Interviewer: The surface in question is an N-terminal loop and several helical stretches of a HigA-family addiction module antidote protein from Verrucomicrobiota. The binder is a nanobody, numbered sequentially rather than by an antibody scheme.

Target: MKTQSKSQTGAPDRLPNPHPGRILRKHFLEPLQMTQVQLHEATGIPTSRITELIKERRGITADTAIRLARVLGPHPQFWIGLQATYDLEEAMLSKGKEYDALKRYPMPAAVAA

Starting binder: QVQLQESGGGLVQAGGSLRLSCAASGTISKFKFIGWYRQAPGKERELVAGILNGIFPEYADSVKSRFTISRDNAKNTVYLQMNSLKPEDTAVYYCAARRFFSPRVDYWGQGTQVTVSS

Here is the predicted structure of the unmutated complex.
Amino acid sequence: MKTQSKSQTGAPDRLPNPHPGRILRKHFLEPLQMTQVQLHEATGIPTSRITELIKERRGITADTAIRLARVLGPHPQFWIGLQATYDLEEAMLSKGKEYDALKRYPMPAAVAA
Amino acid sequence: QVQLQESGGGLVQAGGSLRLSCAASGTISKFKFIGWYRQAPGKERELVAGILNGIFPEYADSVKSRFTISRDNAKNTVYLQMNSLKPEDTAVYYCAARRFFSPRVDYWGQGTQVTVSS
Repeated sequence: MKTQSKSQTGAPDRLPNPHPGRILRKHFLEPLQMTQVQLHEATGIPTSRITELIKERRGITADTAIRLARVLGPHPQFWIGLQATYDLEEAMLSKGKEYDALKRYPMPAAVAA
Repeated sequence: QVQLQESGGGLVQAGGSLRLSCAASGTISKFKFIGWYRQAPGKERELVAGILNGIFPEYADSVKSRFTISRDNAKNTVYLQMNSLKPEDTAVYYCAARRFFSPRVDYWGQGTQVTVSS
């Protein structure tokens, strides 16, 4: 299957939603000239898992986030946050109307404020 | 609610340079994306360059190494330095911003014309 995400650009308001693997590849590995083997040796993450992540076919787990943060910085929340944001934005694009139809549960005034 | 104001467009000869500015009425570091799209006559609007997640510059392949995105958070302004301009860069350039967790661009500027003569 071809990833034809570019063919959906007839609506220009859809922006790049950077997968964490793209961020790892373009903003860490490439500038550092670090190979996947070197990342594996430094982090202990299996090479196959690194490949899947960089190809944007696998997400970042807590374990991966901690290992990347230890080796590349800055902290695990950075890596987990990239994954969480990616997942939320993909969900909003897929089911946004369904989510918009959900009703807020009534809350006490102090909490609602 | 956030307004985006472009400036810096104009007419320039091929090989020349321009710097576009986009002043935002709100804090630019809070956007998932702030940057630039362009649209030439008869073509689809396309991403040119921007800052993702407040820190990651991204560029279209056609402008890599020639264009540089930058920002001044104190002035809530994003800049696009365009060097080695080609006639193919002729377009209306739009500043665009998208909030985190928004499914699309939330705010567009009105556009500024860039014309590169050969």

How should we read the comparisons?

Designer: Structures and outcomes alike are computed, not measured. Each variant changes the current lead, the best binder so far, and is compared with it. The starting design has no reliable predicted placement on the target.

Interviewer: Take histidine in place of Asn53 and lysine in place of Phe56 in CDR2, with aspartate in place of Arg99 in CDR3. Is that worth synthesizing for tighter binding?

Designer: No, it is predicted to bind worse. Neither design docks convincingly, so contacts cannot explain why.

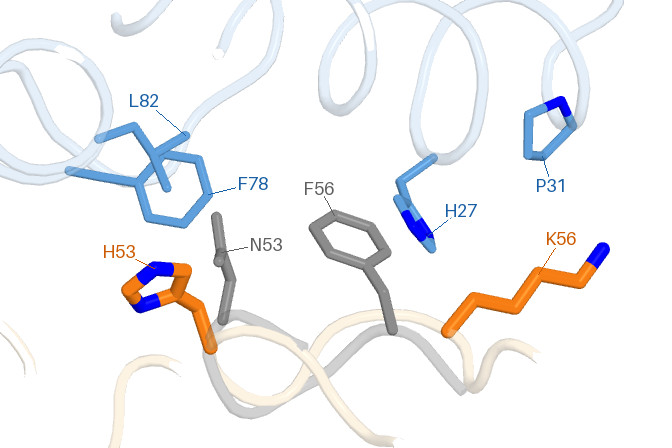
Lysine in place of Phe56 and histidine in place of Asn53 near target His27, Phe78 and Leu82, with the old binder overlaid on the new pose (old side chains gray, new orange, target blue). Throughout, dashed lines are the polar contacts of just the one model drawn; a bond that most other predictions lack is treated as absent in the text.

Interviewer: Could glycine in place of Pro57, in CDR2, cost some grip?

Designer: No, the modelled grip stays about as before. The flexible glycine only grazes target His27.

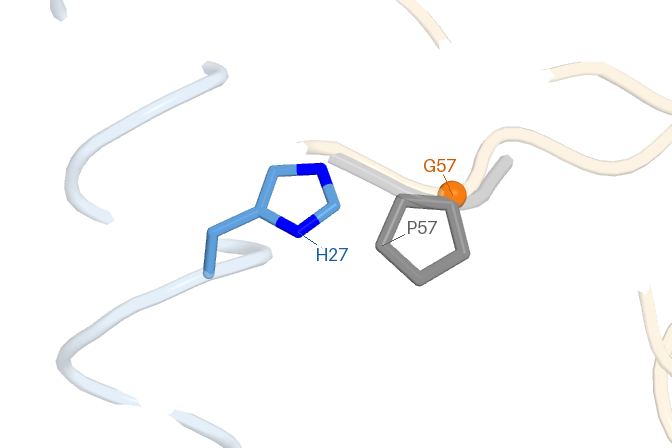
Glycine in place of Pro57, with target His27.

Interviewer: Does serine in place of Arg104, in CDR3, leave binding intact?

Designer: Yes, predicted binding is essentially untouched. The small serine just brushes target Asp13, and the starting design remains the current lead.

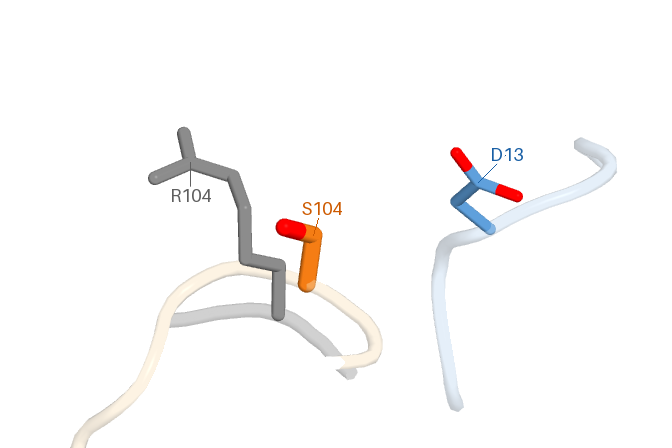
Serine in place of Arg104, with target Asp13.

Interviewer: Is phenylalanine in place of Asn53 worth making?

Designer: Likely so: predicted binding improves, and this becomes the current lead. The binder now has a credible pose, with the ring against target Pro18, Ile23 and Leu82. That nonpolar patch probably suits a large hydrophobic side chain better than a polar amide.

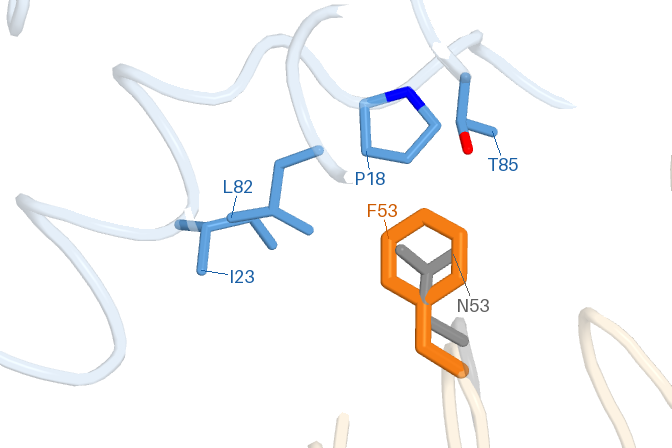
Phenylalanine in place of Asn53, with target Pro18, Ile23, Leu82 and Thr85.

Interviewer: Consider arginine in place of Leu52, tryptophan in place of Phe56 and glutamine in place of Phe101. Could they cost grip?

Designer: Binder Leu52 rests on target Pro18, binder Phe56 on target Ile23, His27, Phe28 and Phe78, and binder Phe101 on target Leu88 and Glu89. Yes, the predicted grip loosens greatly, and the pose becomes uncertain. Added charge, bulk or polarity may spoil these largely nonpolar contacts, but no single change can be blamed.

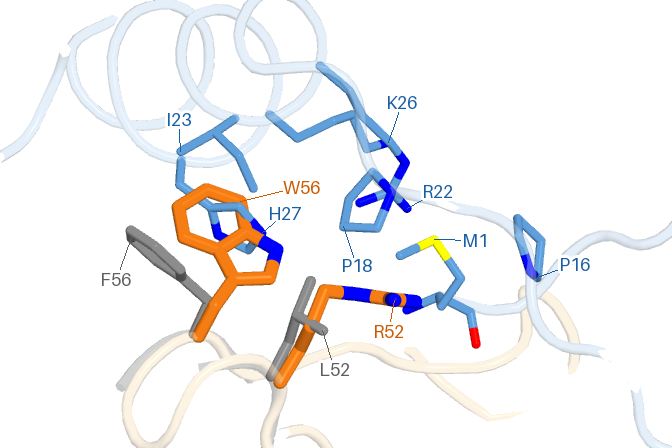
Tryptophan in place of Phe56 and arginine in place of Leu52, overlaid on the earlier pose near target Pro18, Ile23 and His27.

Interviewer: Does binding survive arginine in place of Phe53, leucine in place of Phe100 and histidine in place of Arg104?

Designer: In the binder, Phe53 covers the nonpolar patch, Phe100 lies against target Thr85, and Arg104 sits near the similarly charged target Arg14. No, predicted binding is impaired, with no dependable placement. Putting a charge on that patch is a plausible cause, though it is not isolated here.

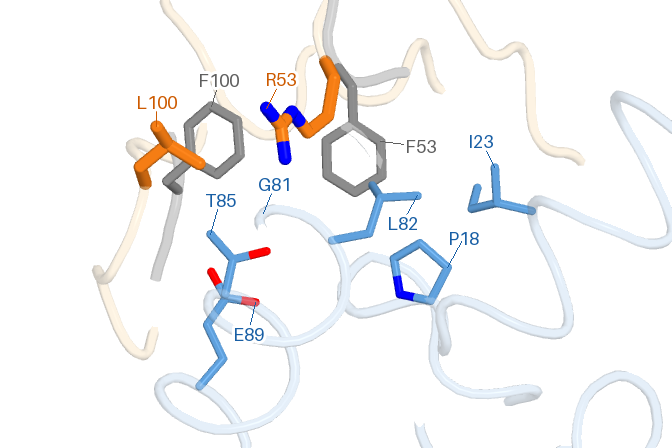
Arginine in place of Phe53 and leucine in place of Phe100, with target Pro18, Ile23, Leu82 and Thr85.

Interviewer: Is phenylalanine in place of Glu58, in CDR2, worth synthesizing?

Designer: The glutamate forms a salt bridge with target Arg22, hydrogen-bonds to target His27, and both touches target Met1 and hydrogen-bonds to its backbone. No, the variant is predicted to bind far worse. It has no settled pose, probably because a phenyl ring cannot replace those polar bonds.

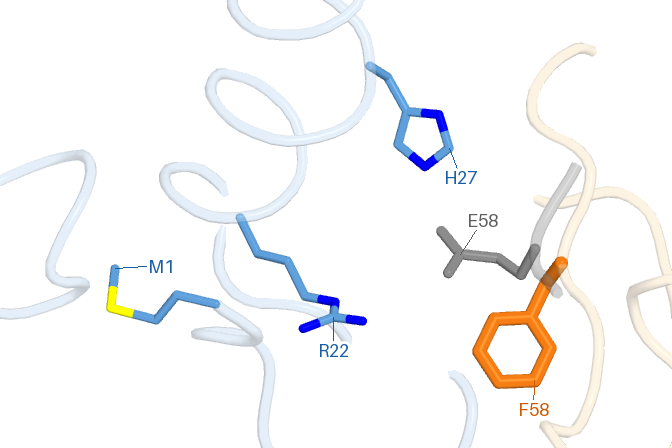
Phenylalanine in place of Glu58, with target Met1, Arg22 and His27.

Interviewer: Could arginine in place of Ile55, a CDR2 residue that grazes target Phe78, weaken the hold?

Designer: No, the computed hold is much the same. Arginine also only grazes that ring, suggesting a peripheral position with room for charge.

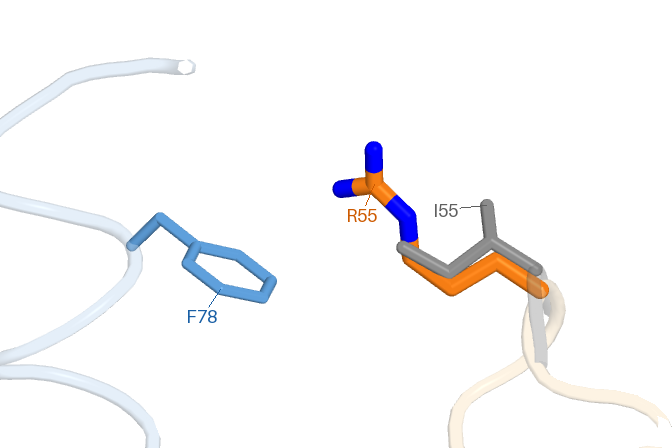
Arginine in place of Ile55, with target Phe78.

Interviewer: Binder Arg98, in CDR3, contacts target Leu15 and forms a salt bridge with target Glu89. Does lysine in its place preserve binding?

Designer: Yes, the prediction hardly moves. Lysine keeps both interactions, presumably because it too offers a long chain with a positive tip.

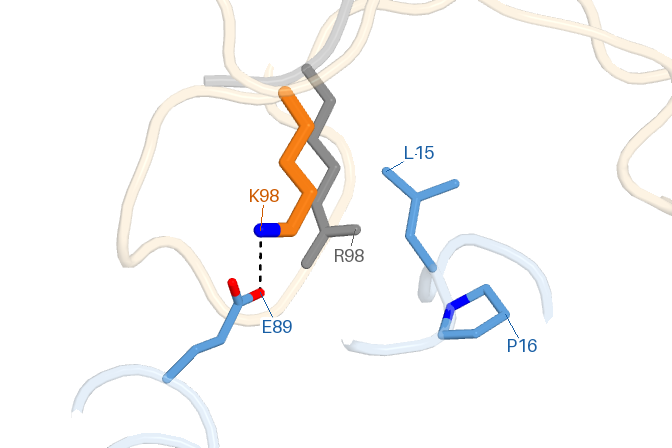
Lysine in place of Arg98, with target Leu15, Pro16 and Glu89.

Interviewer: Is tyrosine in place of Arg104, near target Arg14, worth making?

Designer: Probably not; predicted binding looks unchanged. Tyrosine lightly touches target Ala11 and Pro12. Removing the like-charge pairing is apparently not enough.

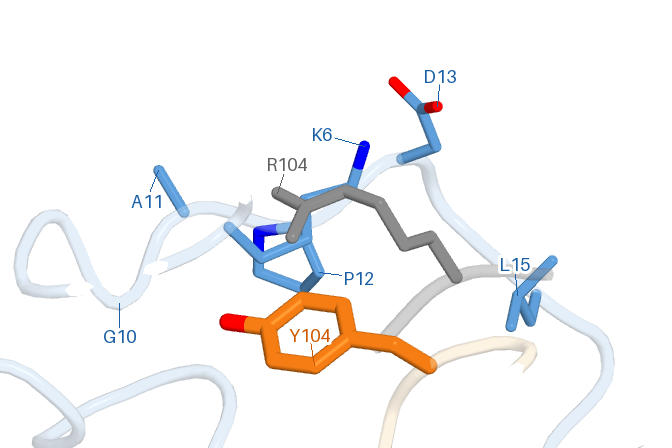
Tyrosine in place of Arg104, with target Ala11, Pro12, Asp13 and Leu15.

Interviewer: Could threonine in place of Pro103, a CDR3 residue that skims target Arg14 and Leu15, cost grip?

Designer: No, the expected grip stays as before. The binder shifts and threonine meets target Met92 and Leu93, seemingly an even trade.

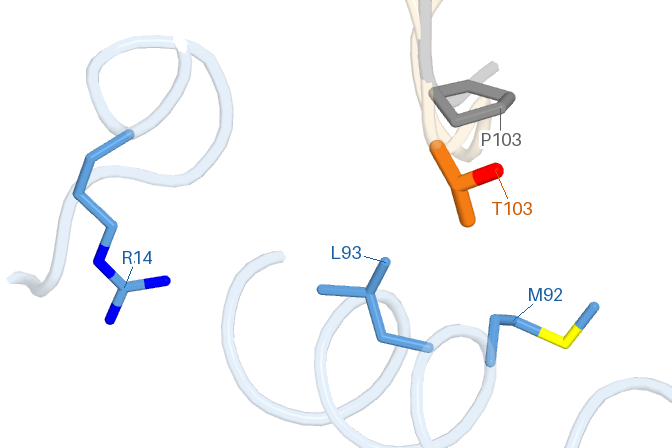
Threonine in place of Pro103, with target Arg14, Met92 and Leu93.

Interviewer: Take leucine in place of Phe53, tryptophan in place of Phe56 and isoleucine in place of Phe100. The old rings cover the target surface around Ile23, Phe28 and Thr85. Is binding left intact?

Designer: No, predicted binding is severely impaired, and no trustworthy pose remains. All three replacements are hydrophobic, so shape probably matters too, though their effects cannot be separated.

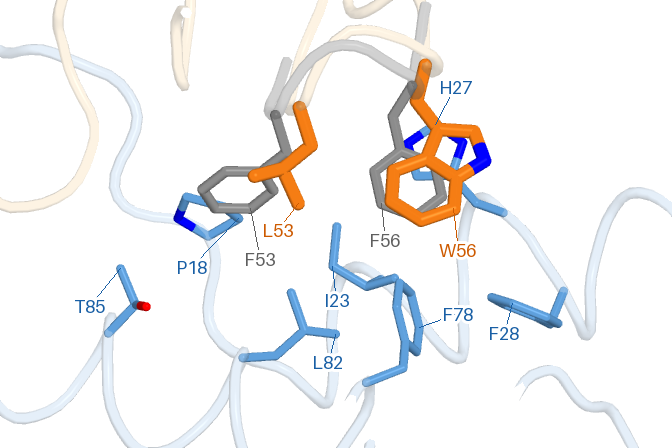
Tryptophan in place of Phe56 and leucine in place of Phe53, with target Ile23, His27, Phe28 and Leu82.

Interviewer: Is phenylalanine in place of Tyr59, a CDR2 residue with no lasting target contact, worth synthesizing?

Designer: Probably not; computed binding is similar. The new ring makes no steady contact either, so the hydroxyl seems dispensable. Elsewhere, binder Arg45 in the framework gains contact with target Ala11.

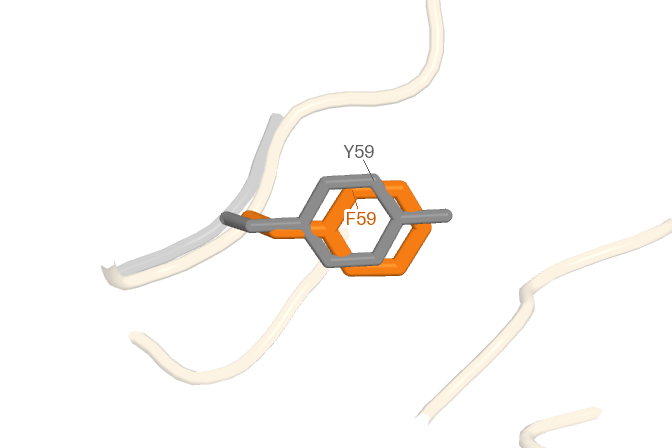
Phenylalanine in place of Tyr59, with no target residue close enough to draw.

Interviewer: Could glutamine in place of Pro103, at the edge of target Arg14 and Leu15, loosen the grip?

Designer: No, the predicted grip holds level. The pose moves and glutamine lies against target Leu93, so this position appears tolerant. The current lead still carries only phenylalanine in place of Asn53.

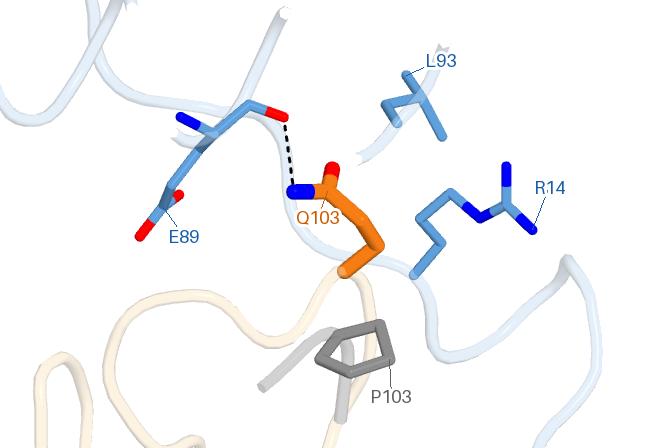
Glutamine in place of Pro103, with target Arg14, Glu89 and Leu93.

Interviewer: Combine lysine in place of Arg98, glycine in place of Arg99 and tyrosine in place of Arg104. Does binding stay intact?

Designer: The first arginine engages target Leu15 and Glu89, the second has no regular partner, and the third neighbors target Arg14. Yes, and predicted binding improves, so all three changes carry forward. In a shifted pose, lysine keeps both contacts, tyrosine rests on target Arg14, and glycine still has no steady partner. Binder Arg45 gains a salt bridge to target Asp13. The lysine and tyrosine were each neutral alone, so the gain may come from glycine's flexibility or from the combination.

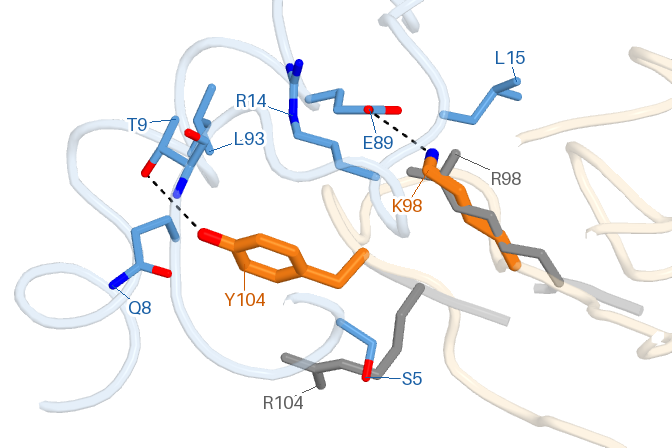
Tyrosine in place of Arg104 and lysine in place of Arg98, with target Arg14, Leu15 and Glu89.

Interviewer: Is valine in place of Phe101, now resting on target Leu88, worth making?

Designer: Likely so: it is predicted to bind better and becomes the current lead. Valine meets target Met92. Binder Lys32 gains a hydrogen bond to the backbone of target Thr85, while binder Tyr37 and Pro103 reach target Leu15 and Glu89, respectively. Binder Arg45 loses its salt bridge. The smaller side chain may let neighboring residues settle closer.

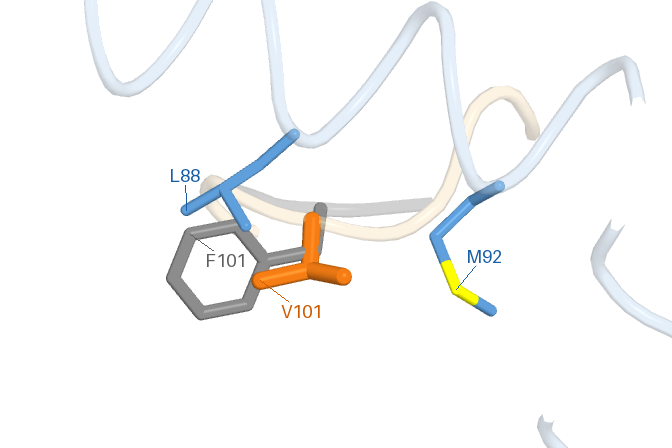
Valine in place of Phe101, with target Leu88 and Met92.

Interviewer: In CDR3, binder Val105 shares a backbone-to-backbone hydrogen bond with target Asp13. Could alanine in its place cost grip?

Designer: No, the predicted grip tightens greatly, and the change is kept. Alanine has no steady target contact, but the binder repositions. In its CDR1, Lys32 gains packing and a further hydrogen bond with target Thr85, and Phe33 reaches target Pro16. Binder Lys64 leaves the like charge of target Lys26, while binder Leu47 and Val101 lose contact with target Leu15 and Met92, respectively. The benefit looks indirect, perhaps from a better-seated CDR3.

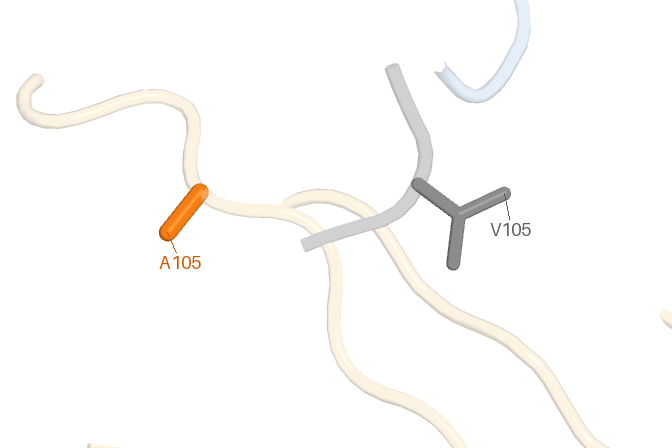
Alanine in place of Val105, with the old binder overlaid on the new pose and no target residue close enough to draw.

Interviewer: Which design comes out best overall?

Designer: That one, carrying Phe53, Lys98, Gly99, Val101, Tyr104 and Ala105. It is predicted to bind far better than the start, with a confidently modelled interface.

Final binder: QVQLQESGGGLVQAGGSLRLSCAASGTISKFKFIGWYRQAPGKERELVAGILFGIFPEYADSVKSRFTISRDNAKNTVYLQMNSLKPEDTAVYYCAAKGFVSPYADYWGQGTQVTVSS

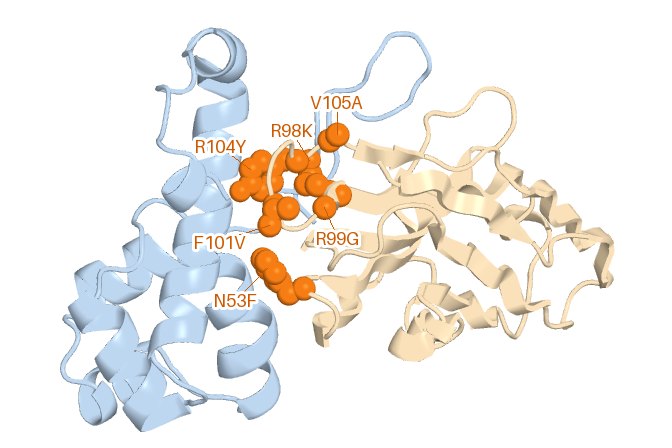
The final complex, with the target pale blue, the binder pale orange and side chains that differ from the start as orange spheres.

Interviewer: What does this target want from a binder?

Designer: The predictions favor a hydrophobic CDR2, with binder Leu52, Phe53 and Phe56 covering target Pro18, Ile23, Phe28, Phe78 and Leu82, and binder Phe100 nearby on target Thr85. Complementary charges flank that patch: acidic binder Glu58 for target Arg22, and basic binder Lys32 and Lys98 for target Glu89. The binder's framework aromatics Tyr37 and Trp108 cover target Pro12 and Leu15, while its Tyr104 ends up on target Leu88, Glu89 and Met92.

They also favor smaller side chains at binder positions 101 and 105, whereas the changes at 55, 59 and 103 make little difference. They argue against trading binder Glu58 for a nonpolar ring and, on the evidence of combined changes only, against adding charge to the hydrophobic cluster or reshaping its phenylalanines.